Reshaping an antibody against a carboxypeptidase regulatory-like domain

The target, a carboxypeptidase regulatory-like domain-containing protein from a Planctomycetaceae bacterium: MLTLLHFLFVFGCGIRVGEVSGTVTIHGEPAPEGLRVMFQSKDSDAETIFANTGVGGRYQLIHRSGKKGIEPGTYLVSIDFWGEGAFLPPELAKVEIPKKYRDGNSSLTCTVPSGGTVFDIAIE

The starting antibody Fv: VH: EVQLQQPGPVLVKPGASVRMSCKASGYTSKINYDNWVKQSHGKSLEWIGIIDPKTKQTKYNQKFKGKATLTVDTSSSTAYMELNSLTSEDSAVYYCTRRLLEEGQPDYKYYWGQGTSVTVSS VL: DVVLTQTPLSLPVNIGDQASISCKSTKSVKRSPRFYDLDWYLQKPGQSPQLLIYLGFMRASGVPDRFSGSGSGTDFTLKISRVEAEDLGVYYCFQFSDELTFGSGTKLEIK

Predicted complex (target, then binder):
């Protein structure tokens, strides 16, 4: 009789996320590891979420709470590089990303439903 | 979990050299840089230099060229800094720090060792 | 070289106050239209530095929302909306656009 009460109190407190993953390709080939994928909310003052490409150019978004995904909504999506003291890994230094996919100039949008989505990014 | 292990305090004589290590564990990132930072007692942080463990390329703060030498041993995931011709002005805490890209993480993070205290004393 | 100048060098506060720390760069650290190669660190007594804000305004994982970064070009501000005891220590701005350099530091301390 008492064990049911614990189960009911869990539903009132969680942040809701939709899982988002995808693959970045450049001219049809998987992007190298370490490209930054940015999702910036268009619907609110919600924070920007970054992901980095891994093996096979794959990425997935992780909410700052640690949950897989991001809040449902519409996001501006862009690709960029990371540098440190003007260093880039050799594999990233050879990659060219057109301005139309990069921060500030990107028009890519992703609408994330509560059930999540796959969002592939083809750079041509 | 990512950890950068540095040796405990060392006492050295003026004119000697010291080589200190920074051993990394708990990560699988293929993109990282090994940085070294000096902090004299009560003073600001000073960047010494950076080494790319893949290419072995280095870049030094001009103040530390000829003073510091950065190397890496990739087989043991260990970065090294050697300081030569030590004087009392080299007495400081020396930190290693790495900017690591881990799969499944939202972004790069800088990880810091606990620091190695070097005291140069006659 | 890029020089980062922080003001004030010492900032006495009461718990619960708002705090504001300035970092000025001799050269632009703008990486892209929306991001800057400028981070903020807190060094608590006896500890190594810990990241608070990256790319000018992004809060690091686990950092409370009372911390915020703002600015553009060469002028950056770290704000703490309500200072708590665990926020005391020395704050550094850090740039990695051209080499790596730290600001002069700002000590946040109790009045």
């Amino acid at each position: 009789m008492l064990t049911l009460l614990h189960f009911l109190f869990v539903f009132g407190c969680g942040i809701r996320v939709g899982e988002v993953s995808g693959t970045v390709t450049i001219h049809g080939e998987p992007a190298p590891e370490g490209l930054r994928v940015m999702f910036q909310s268009k619907d609110s003052d919600a924070e920007t979420i970054f992901a980095n490409t891994g093996v096979g150019g794959r990425y997935q978004l992780i909410h700052r709470s640690g949950k897989k995904g991001i809040e449902p909504g519409t996001y501006l999506v862009s690709i960029d590089f990371w540098g440190e003291g003007a260093f880039l890994p050799p594999e990233l230094a050879k990659v060219e990303i057109p301005k139309k996919y990069r921060d500030g100039n990107s028009s890519l949008t992703c609408t994330v439903p509560s059930g999540g989505t796959v969002f592939d990014i083809a750079i041509e | 979990e990512v950890q950068l292990q540095q040796p405990g305090p060392v006492l050295v004589k003026p004119g000697a050299s010291v080589r200190m290590s920074c051993k990394a564990s708990g990560y699988t990132s293929k993109i990282n840089y090994d940085n070294w930072v000096k902090q004299s007692h009560g003073k600001s942080l000073e960047w010494i230099g950076i080494i790319d463990p893949k290419t072995k390329q280095t870049k030094y703060n001009q103040k530390f060229k000829g003073k510091a030498t950065l190397t890496v041993d990739t087989s043991s995931s260990t970065a090294y800094m050697e300081l030569n011709s030590l004087t009392s002005e080299d007495s400081a805490v020396y930190y290693c720090t790495r900017r690591l890209l881990e799969e499944g993480q939202p972004d790069y993070k800088y990880y810091w060792g606990q620091g190695t205290s070097v005291t140069v004393s006659s | 070289d890029v020089v980062l100048t922080q003001t004030p060098l010492s900032l006495p506060v009461n718990i619960g106050d708002q705090a504001s720390i300035s970092c000025k760069s001799t050269k632009s650290v703008k990486r892209s239209p929306r991001f800057y190669d400028l981070d903020w660190y807190l060094q608590k007594p006896g500890q190594s530095p810990q990241l608070l804000i990256y790319l000018g305004f992004m809060r690091a994982s686990g950092v409370p929302d009372r911390f915020s970064g703002s600015g553009s070009g060469t002028d950056f501000t770290l704000k703490i909306s309500r200072v708590e005891a665990e926020d005391l220590g020395v704050y550094y701005c850090f740039q990695f656009s051209d080499e790596l350099t730290f600001g002069s530091g700002t000590k946040l301390e109790i009045k």

The site spans target strands bearing Arg36, Gln40, Thr48 and Phe50, a loop from Trp82 to Pro89, the helix after it, and loops holding Arg64 and Asp103. H: and L: mark the antibody's heavy and light chains, each numbered sequentially; unprefixed residues are the target's. All structures and outcomes here are computed, and no binding is measured.

Problem: What does H:Tyr108→Gly do to the starting design?

Solution: Predicted binding is weaker. The CDR-H3 tyrosine lies against Trp82, and glycine yields no reliable model of the complex. Losing the ring and loosening the loop may both contribute. The start remains the working design.

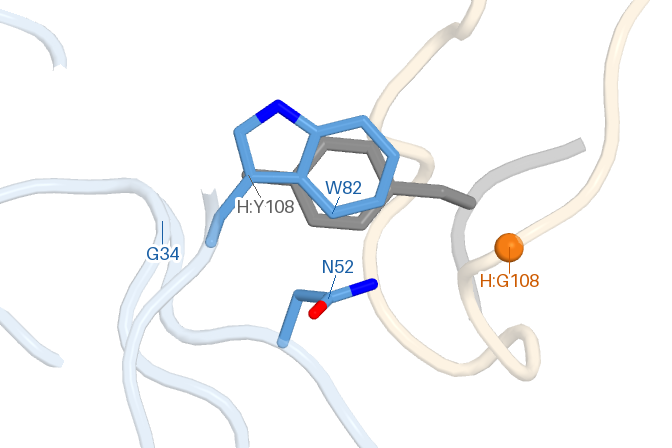
H:Tyr108→Gly near Gly34, Asn52 and Trp82, with the old side chain gray, the new one orange and target residues blue. The close-ups each come from a single predicted structure, whose polar contacts are dashed; only those that persist from model to model count as bonds in the text.

Problem: How do L:Pro33→Asn, L:Arg34→Ile and L:Leu55→Trp fare together?

Solution: The variant is predicted to bind far worse and is dropped. Originally the proline meets Gly104, the arginine grazes Gln40, Asp103 and Gly104, and the leucine nestles against Phe50 and Trp82. Tryptophan might crowd those rings, but the new placement is uncertain and no swap is isolated.

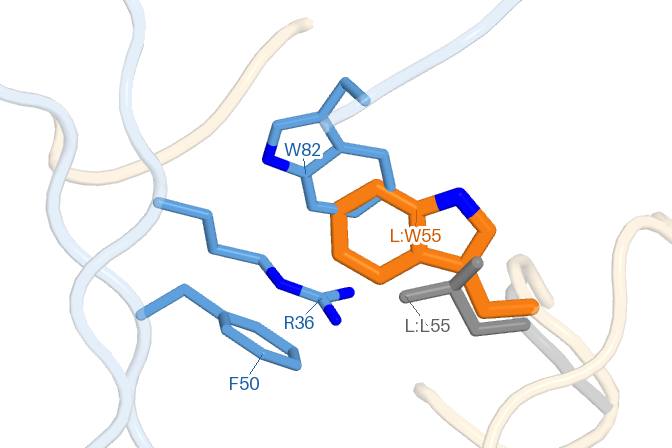
L:Leu55→Trp, laid onto the earlier pose, with Arg36, Phe50 and Trp82.

Problem: What follows from H:Arg99→Lys with L:Phe96→Leu?

Solution: Predicted binding is about the same, so neither is kept. Arginine touches Trp82 and Glu84 and hydrogen-bonds to the Gly83 backbone; lysine, also positive, forms a salt bridge with Glu84 instead. In CDR-L3, a backbone hydrogen bond with Gly85 fades to a light touch. Gains and losses may cancel.

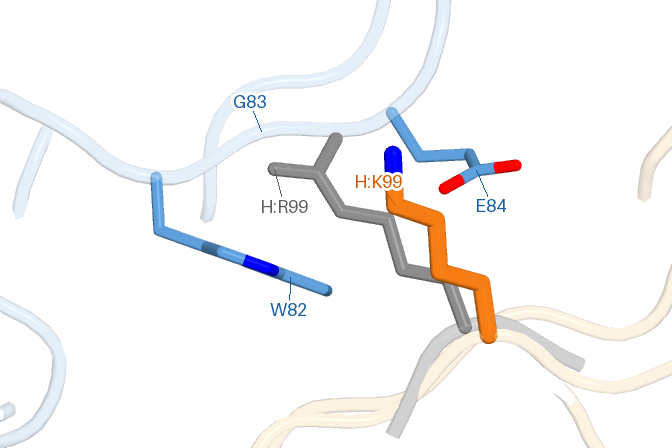
H:Arg99→Lys beside Trp82, Gly83 and Glu84.

Problem: What about H:Lys30→Thr and H:Gln57→Tyr?

Solution: Predicted binding is stronger, and this becomes the working design. Where glutamine only brushes Phe87, the CDR-H2 tyrosine rests on Phe87, Pro89 and Pro90. Threonine gives up lysine's faint contact with Glu33. An aromatic ring suits that nonpolar patch and plausibly explains the gain, though the swaps come together and neighboring contacts also shift.

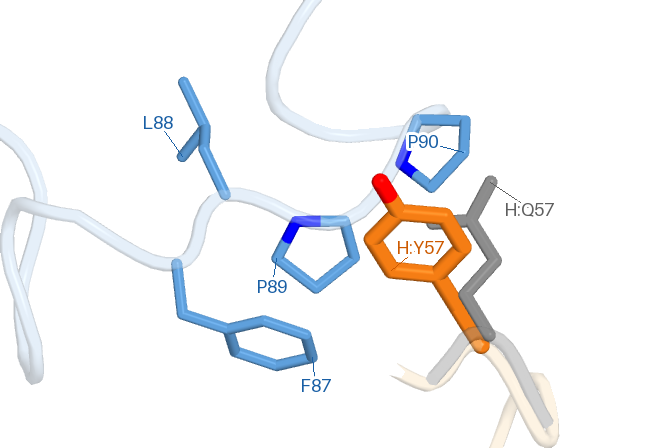
H:Gln57→Tyr with Phe87, Leu88, Pro89 and Pro90, the old binder laid onto the new pose.

Problem: In CDR-H3, what comes of H:Gly104→Tyr and H:Asp107→Trp?

Solution: This pair is predicted to bind worse and is discarded. Tyrosine reaches Arg58, Tyr59 and Gln60, whereas glycine just skims Ile62. Tryptophan leans on Arg64 but forfeits aspartate's salt bridge to it, and H:Pro106 loses its packing with Ile62. The added bulk apparently fails to repay these losses.

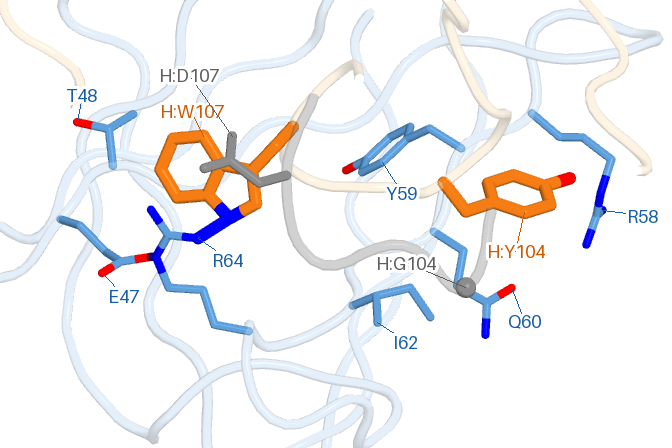
H:Gly104→Tyr and H:Asp107→Trp with Arg58, Tyr59, Gln60, Ile62 and Arg64, the old binder laid onto the new pose.

Problem: Does L:Leu100→Phe make a difference?

Solution: Predicted binding hardly moves, and leucine stays. The ring extends leucine's contact with Glu84 to Ala86 and Phe87, while H:Pro106 slips from Ile62. Touching more of the target need not bring a predicted gain.

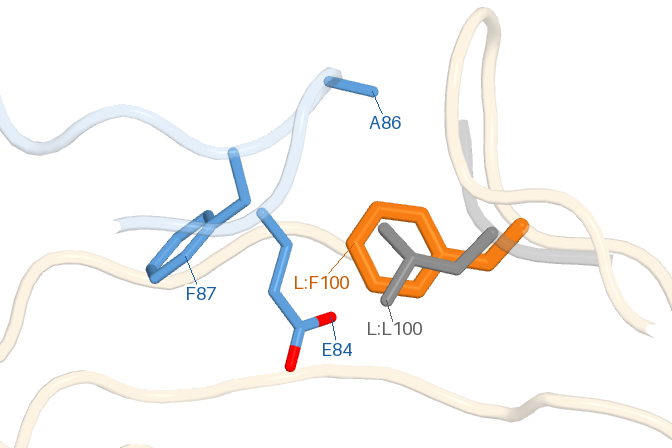
L:Leu100→Phe beside Glu84, Ala86 and Phe87.

Problem: What happens with H:Arg99→Asn and L:Arg34→Glu?

Solution: Predicted binding is far weaker, and both are rejected. In the working design's model, L:Arg34 hydrogen-bonds to Gln40 and forms a salt bridge with Asp103, while H:Arg99 lightly touches Trp82, Gly83 and Glu84. The variant has no dependable pose. Removing positive charges beside acidic residues, and facing Asp103 with another acid, is a likely cause, but each swap's share is unknown.

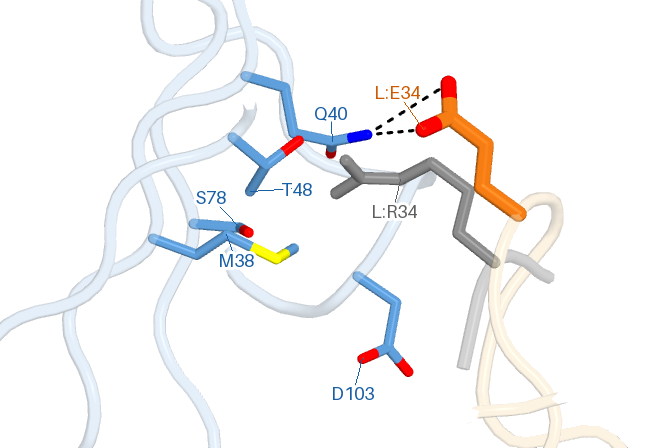
L:Arg34→Glu with Met38, Gln40, Thr48, Ser78 and Asp103.

Problem: How does the design respond to H:Lys54→Asn, L:Ser32→Pro and L:Phe96→Trp?

Solution: It is predicted to bind far worse, so the swaps are dropped. Beforehand, the lysine has no lasting contact, the serine hydrogen-bonds to Asp103, and the phenylalanine meets Glu84 while its backbone bonds with Gly85 and Ala86. Proline cannot donate a hydrogen bond and tryptophan may be too large, but without a trustworthy model these remain guesses.

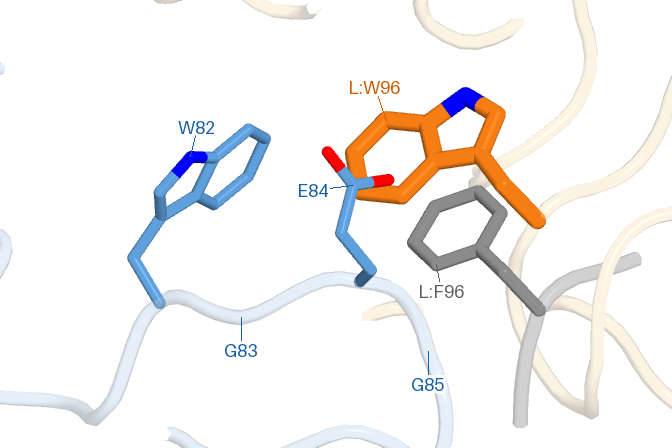
L:Phe96→Trp beside Trp82, Gly83, Glu84 and Gly85.

Problem: What is the effect of L:Arg31→Asn, L:Ser61→Leu and L:Ser97→Asn?

Solution: Predicted binding is essentially unchanged, and none is retained. L:Arg31 forms a salt bridge with Asp80 and bonds to the Phe81 and Gly83 backbones, but sits near the like-charged Arg36. Asparagine trades all this for a hydrogen bond to Arg36, perhaps an even exchange. L:Leu61 newly grazes Arg64, and L:Asn97, like serine, only skims Gly85 and Ala86.

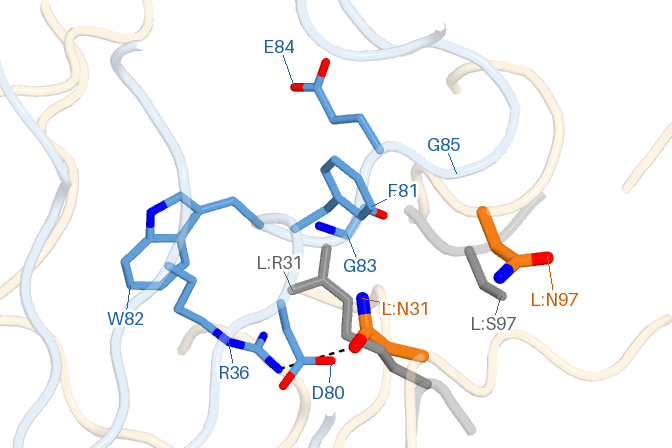
L:Arg31→Asn and L:Ser97→Asn with Arg36 and the stretch from Asp80 to Gly85.

Problem: Does L:Met58→Phe matter in CDR-L2?

Solution: The design is predicted to bind about as well, so methionine stays. Phenylalanine sits more firmly on Thr48 and Phe50, but L:Arg34 loses a backbone hydrogen bond to Asp103. Either nonpolar side chain seems acceptable.

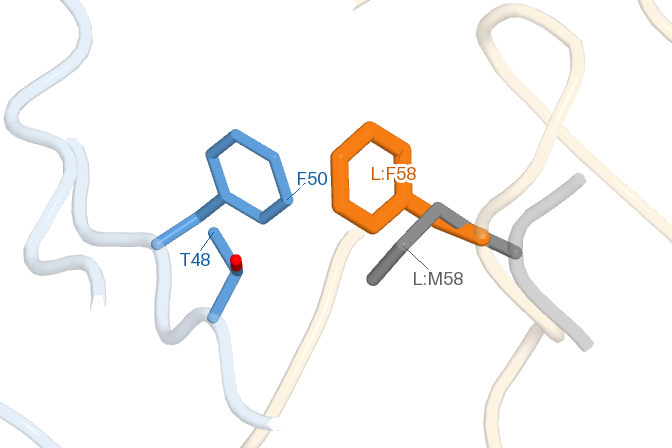
L:Met58→Phe beside Thr48 and Phe50.

Problem: Where do H:Ile31→Arg, L:Pro33→Glu and L:Ala60→Ile lead?

Solution: To stronger predicted binding, and all three enter the working design. In CDR-H1, isoleucine's contact with Glu33 gives way to a salt bridge between arginine and Glu91. L:Glu33 keeps proline's contacts with Asp103 and Gly104, and L:Ile60 brushes Arg64, where alanine has no steady partner. The new charge pair is an appealing explanation, though H:Tyr33 also gains Trp82 and no swap is tested alone.

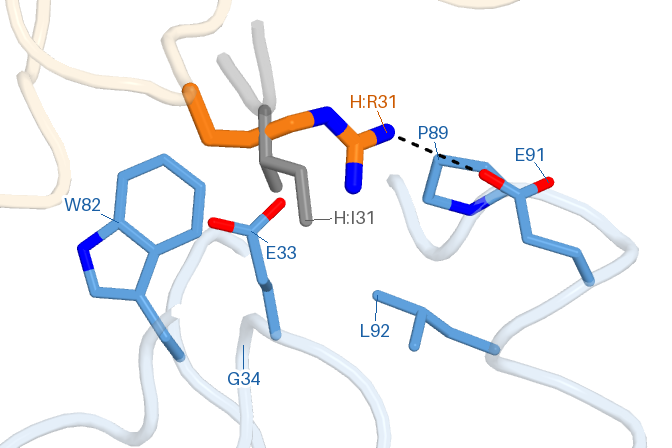
H:Ile31→Arg with Glu33, Trp82, Pro89, Glu91 and Leu92.

Problem: What do H:Pro106→Phe and L:Arg34→Leu bring?

Solution: The result is predicted to bind worse and is set aside. Phenylalanine lies against Ile62 and Arg64, where proline only grazes Phe50 and Ile62. Leucine still touches Gln40 and Asp103 but loses arginine's salt bridge and its hydrogen bonds, including those to Gln40 and Thr48. That polar network probably matters, since every variant replacing L:Arg34 falls back, albeit always alongside other swaps.

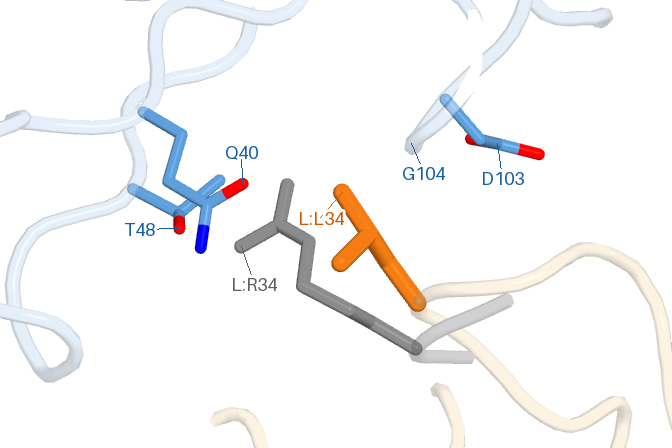
L:Arg34→Leu with Gln40, Thr48, Asp103 and Gly104.

Problem: And L:Ser61→Thr?

Solution: Predicted binding holds level, and serine remains. Both small hydroxyl side chains make only glancing contact with Arg64, so the extra methyl group seems to have little to do.

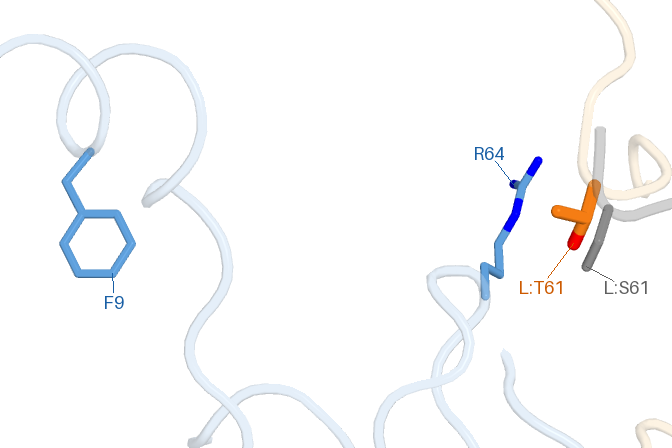
L:Ser61→Thr with Phe9 and Arg64.

Problem: How do H:Thr58→Arg, H:Gly104→Ala and L:Arg59→His turn out?

Solution: Predicted binding is much as before, and the working design stands. The heavy-chain positions stay peripheral, with 58 near Phe87 and 104 near Gln60 and Ile62. Histidine loses L:Arg59's backbone hydrogen bond to Arg64, while H:Glu103 gains contact with Gly54, with no evident net effect.

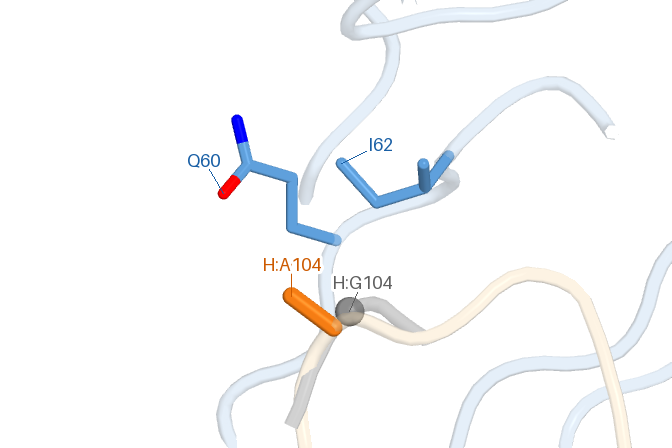
H:Gly104→Ala beside Gln60 and Ile62.

Problem: What does L:Phe96→Thr do on its own?

Solution: The design is predicted to bind better, and the swap is kept. Threonine preserves the contact with Glu84 and the backbone hydrogen bonds with Gly85 and Ala86, so the ring appears dispensable. The contacts do not explain the gain, and H:Lys54 even loses a salt bridge with Glu33.

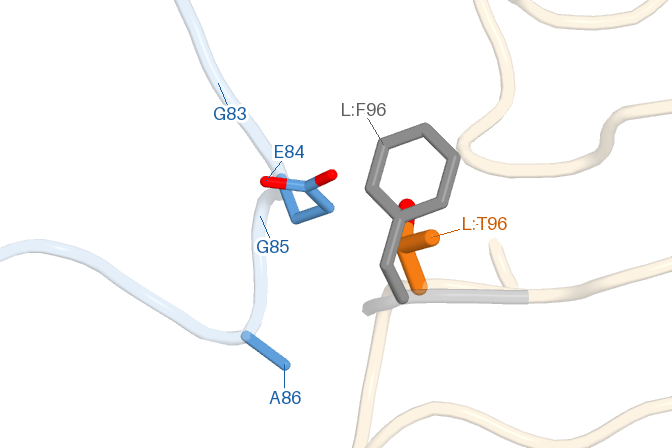
L:Phe96→Thr beside Gly83, Glu84, Gly85 and Ala86.

The best design carries H:Lys30→Thr, H:Ile31→Arg, H:Gln57→Tyr, L:Pro33→Glu, L:Ala60→Ile and L:Phe96→Thr. It is predicted to bind far better than the start, with a confidently modelled interface.

Its sequence: VH: EVQLQQPGPVLVKPGASVRMSCKASGYTSTRNYDNWVKQSHGKSLEWIGIIDPKTKYTKYNQKFKGKATLTVDTSSSTAYMELNSLTSEDSAVYYCTRRLLEEGQPDYKYYWGQGTSVTVSS VL: DVVLTQTPLSLPVNIGDQASISCKSTKSVKRSERFYDLDWYLQKPGQSPQLLIYLGFMRISGVPDRFSGSGSGTDFTLKISRVEAEDLGVYYCFQTSDELTFGSGTKLEIK

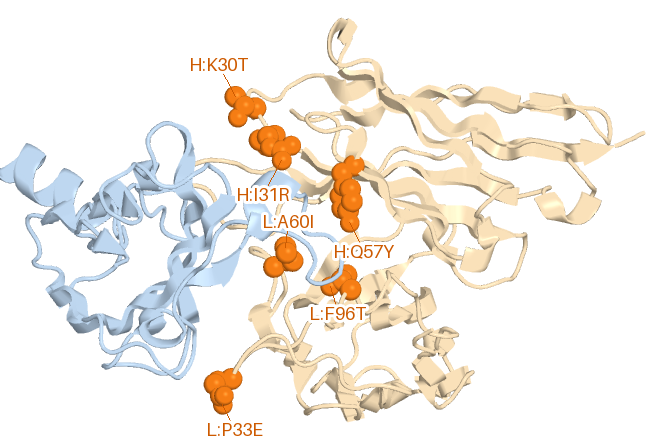
The final complex, target pale blue and binder pale orange, with side chains that differ from the start as orange spheres.

For this target, the predictions favor aromatic cover over Phe87, Pro89 and Pro90, supplied by H:Tyr57 and H:Tyr33, and nonpolar contact with Phe50 from L:Phe35, L:Tyr54, L:Leu55 and L:Met58. They favor positive side chains facing acidic residues: H:Arg31 at Glu91, arginine or lysine at H:99 by Glu84, and L:Arg34 at Asp103, supported by hydrogen bonds from L:Ser32. At L:96, where the backbone pairs with Gly85 and Ala86, threonine is preferred to phenylalanine.

The predictions disfavor glycine in place of H:Tyr108. With less certainty, because the swaps are grouped, they also warn against nonpolar or acidic residues at L:34, asparagine at H:99, proline at L:32, tryptophan at L:55 or L:96, and added aromatic bulk at H:104, H:106 or H:107, especially at the cost of H:Asp107's salt bridge with Arg64.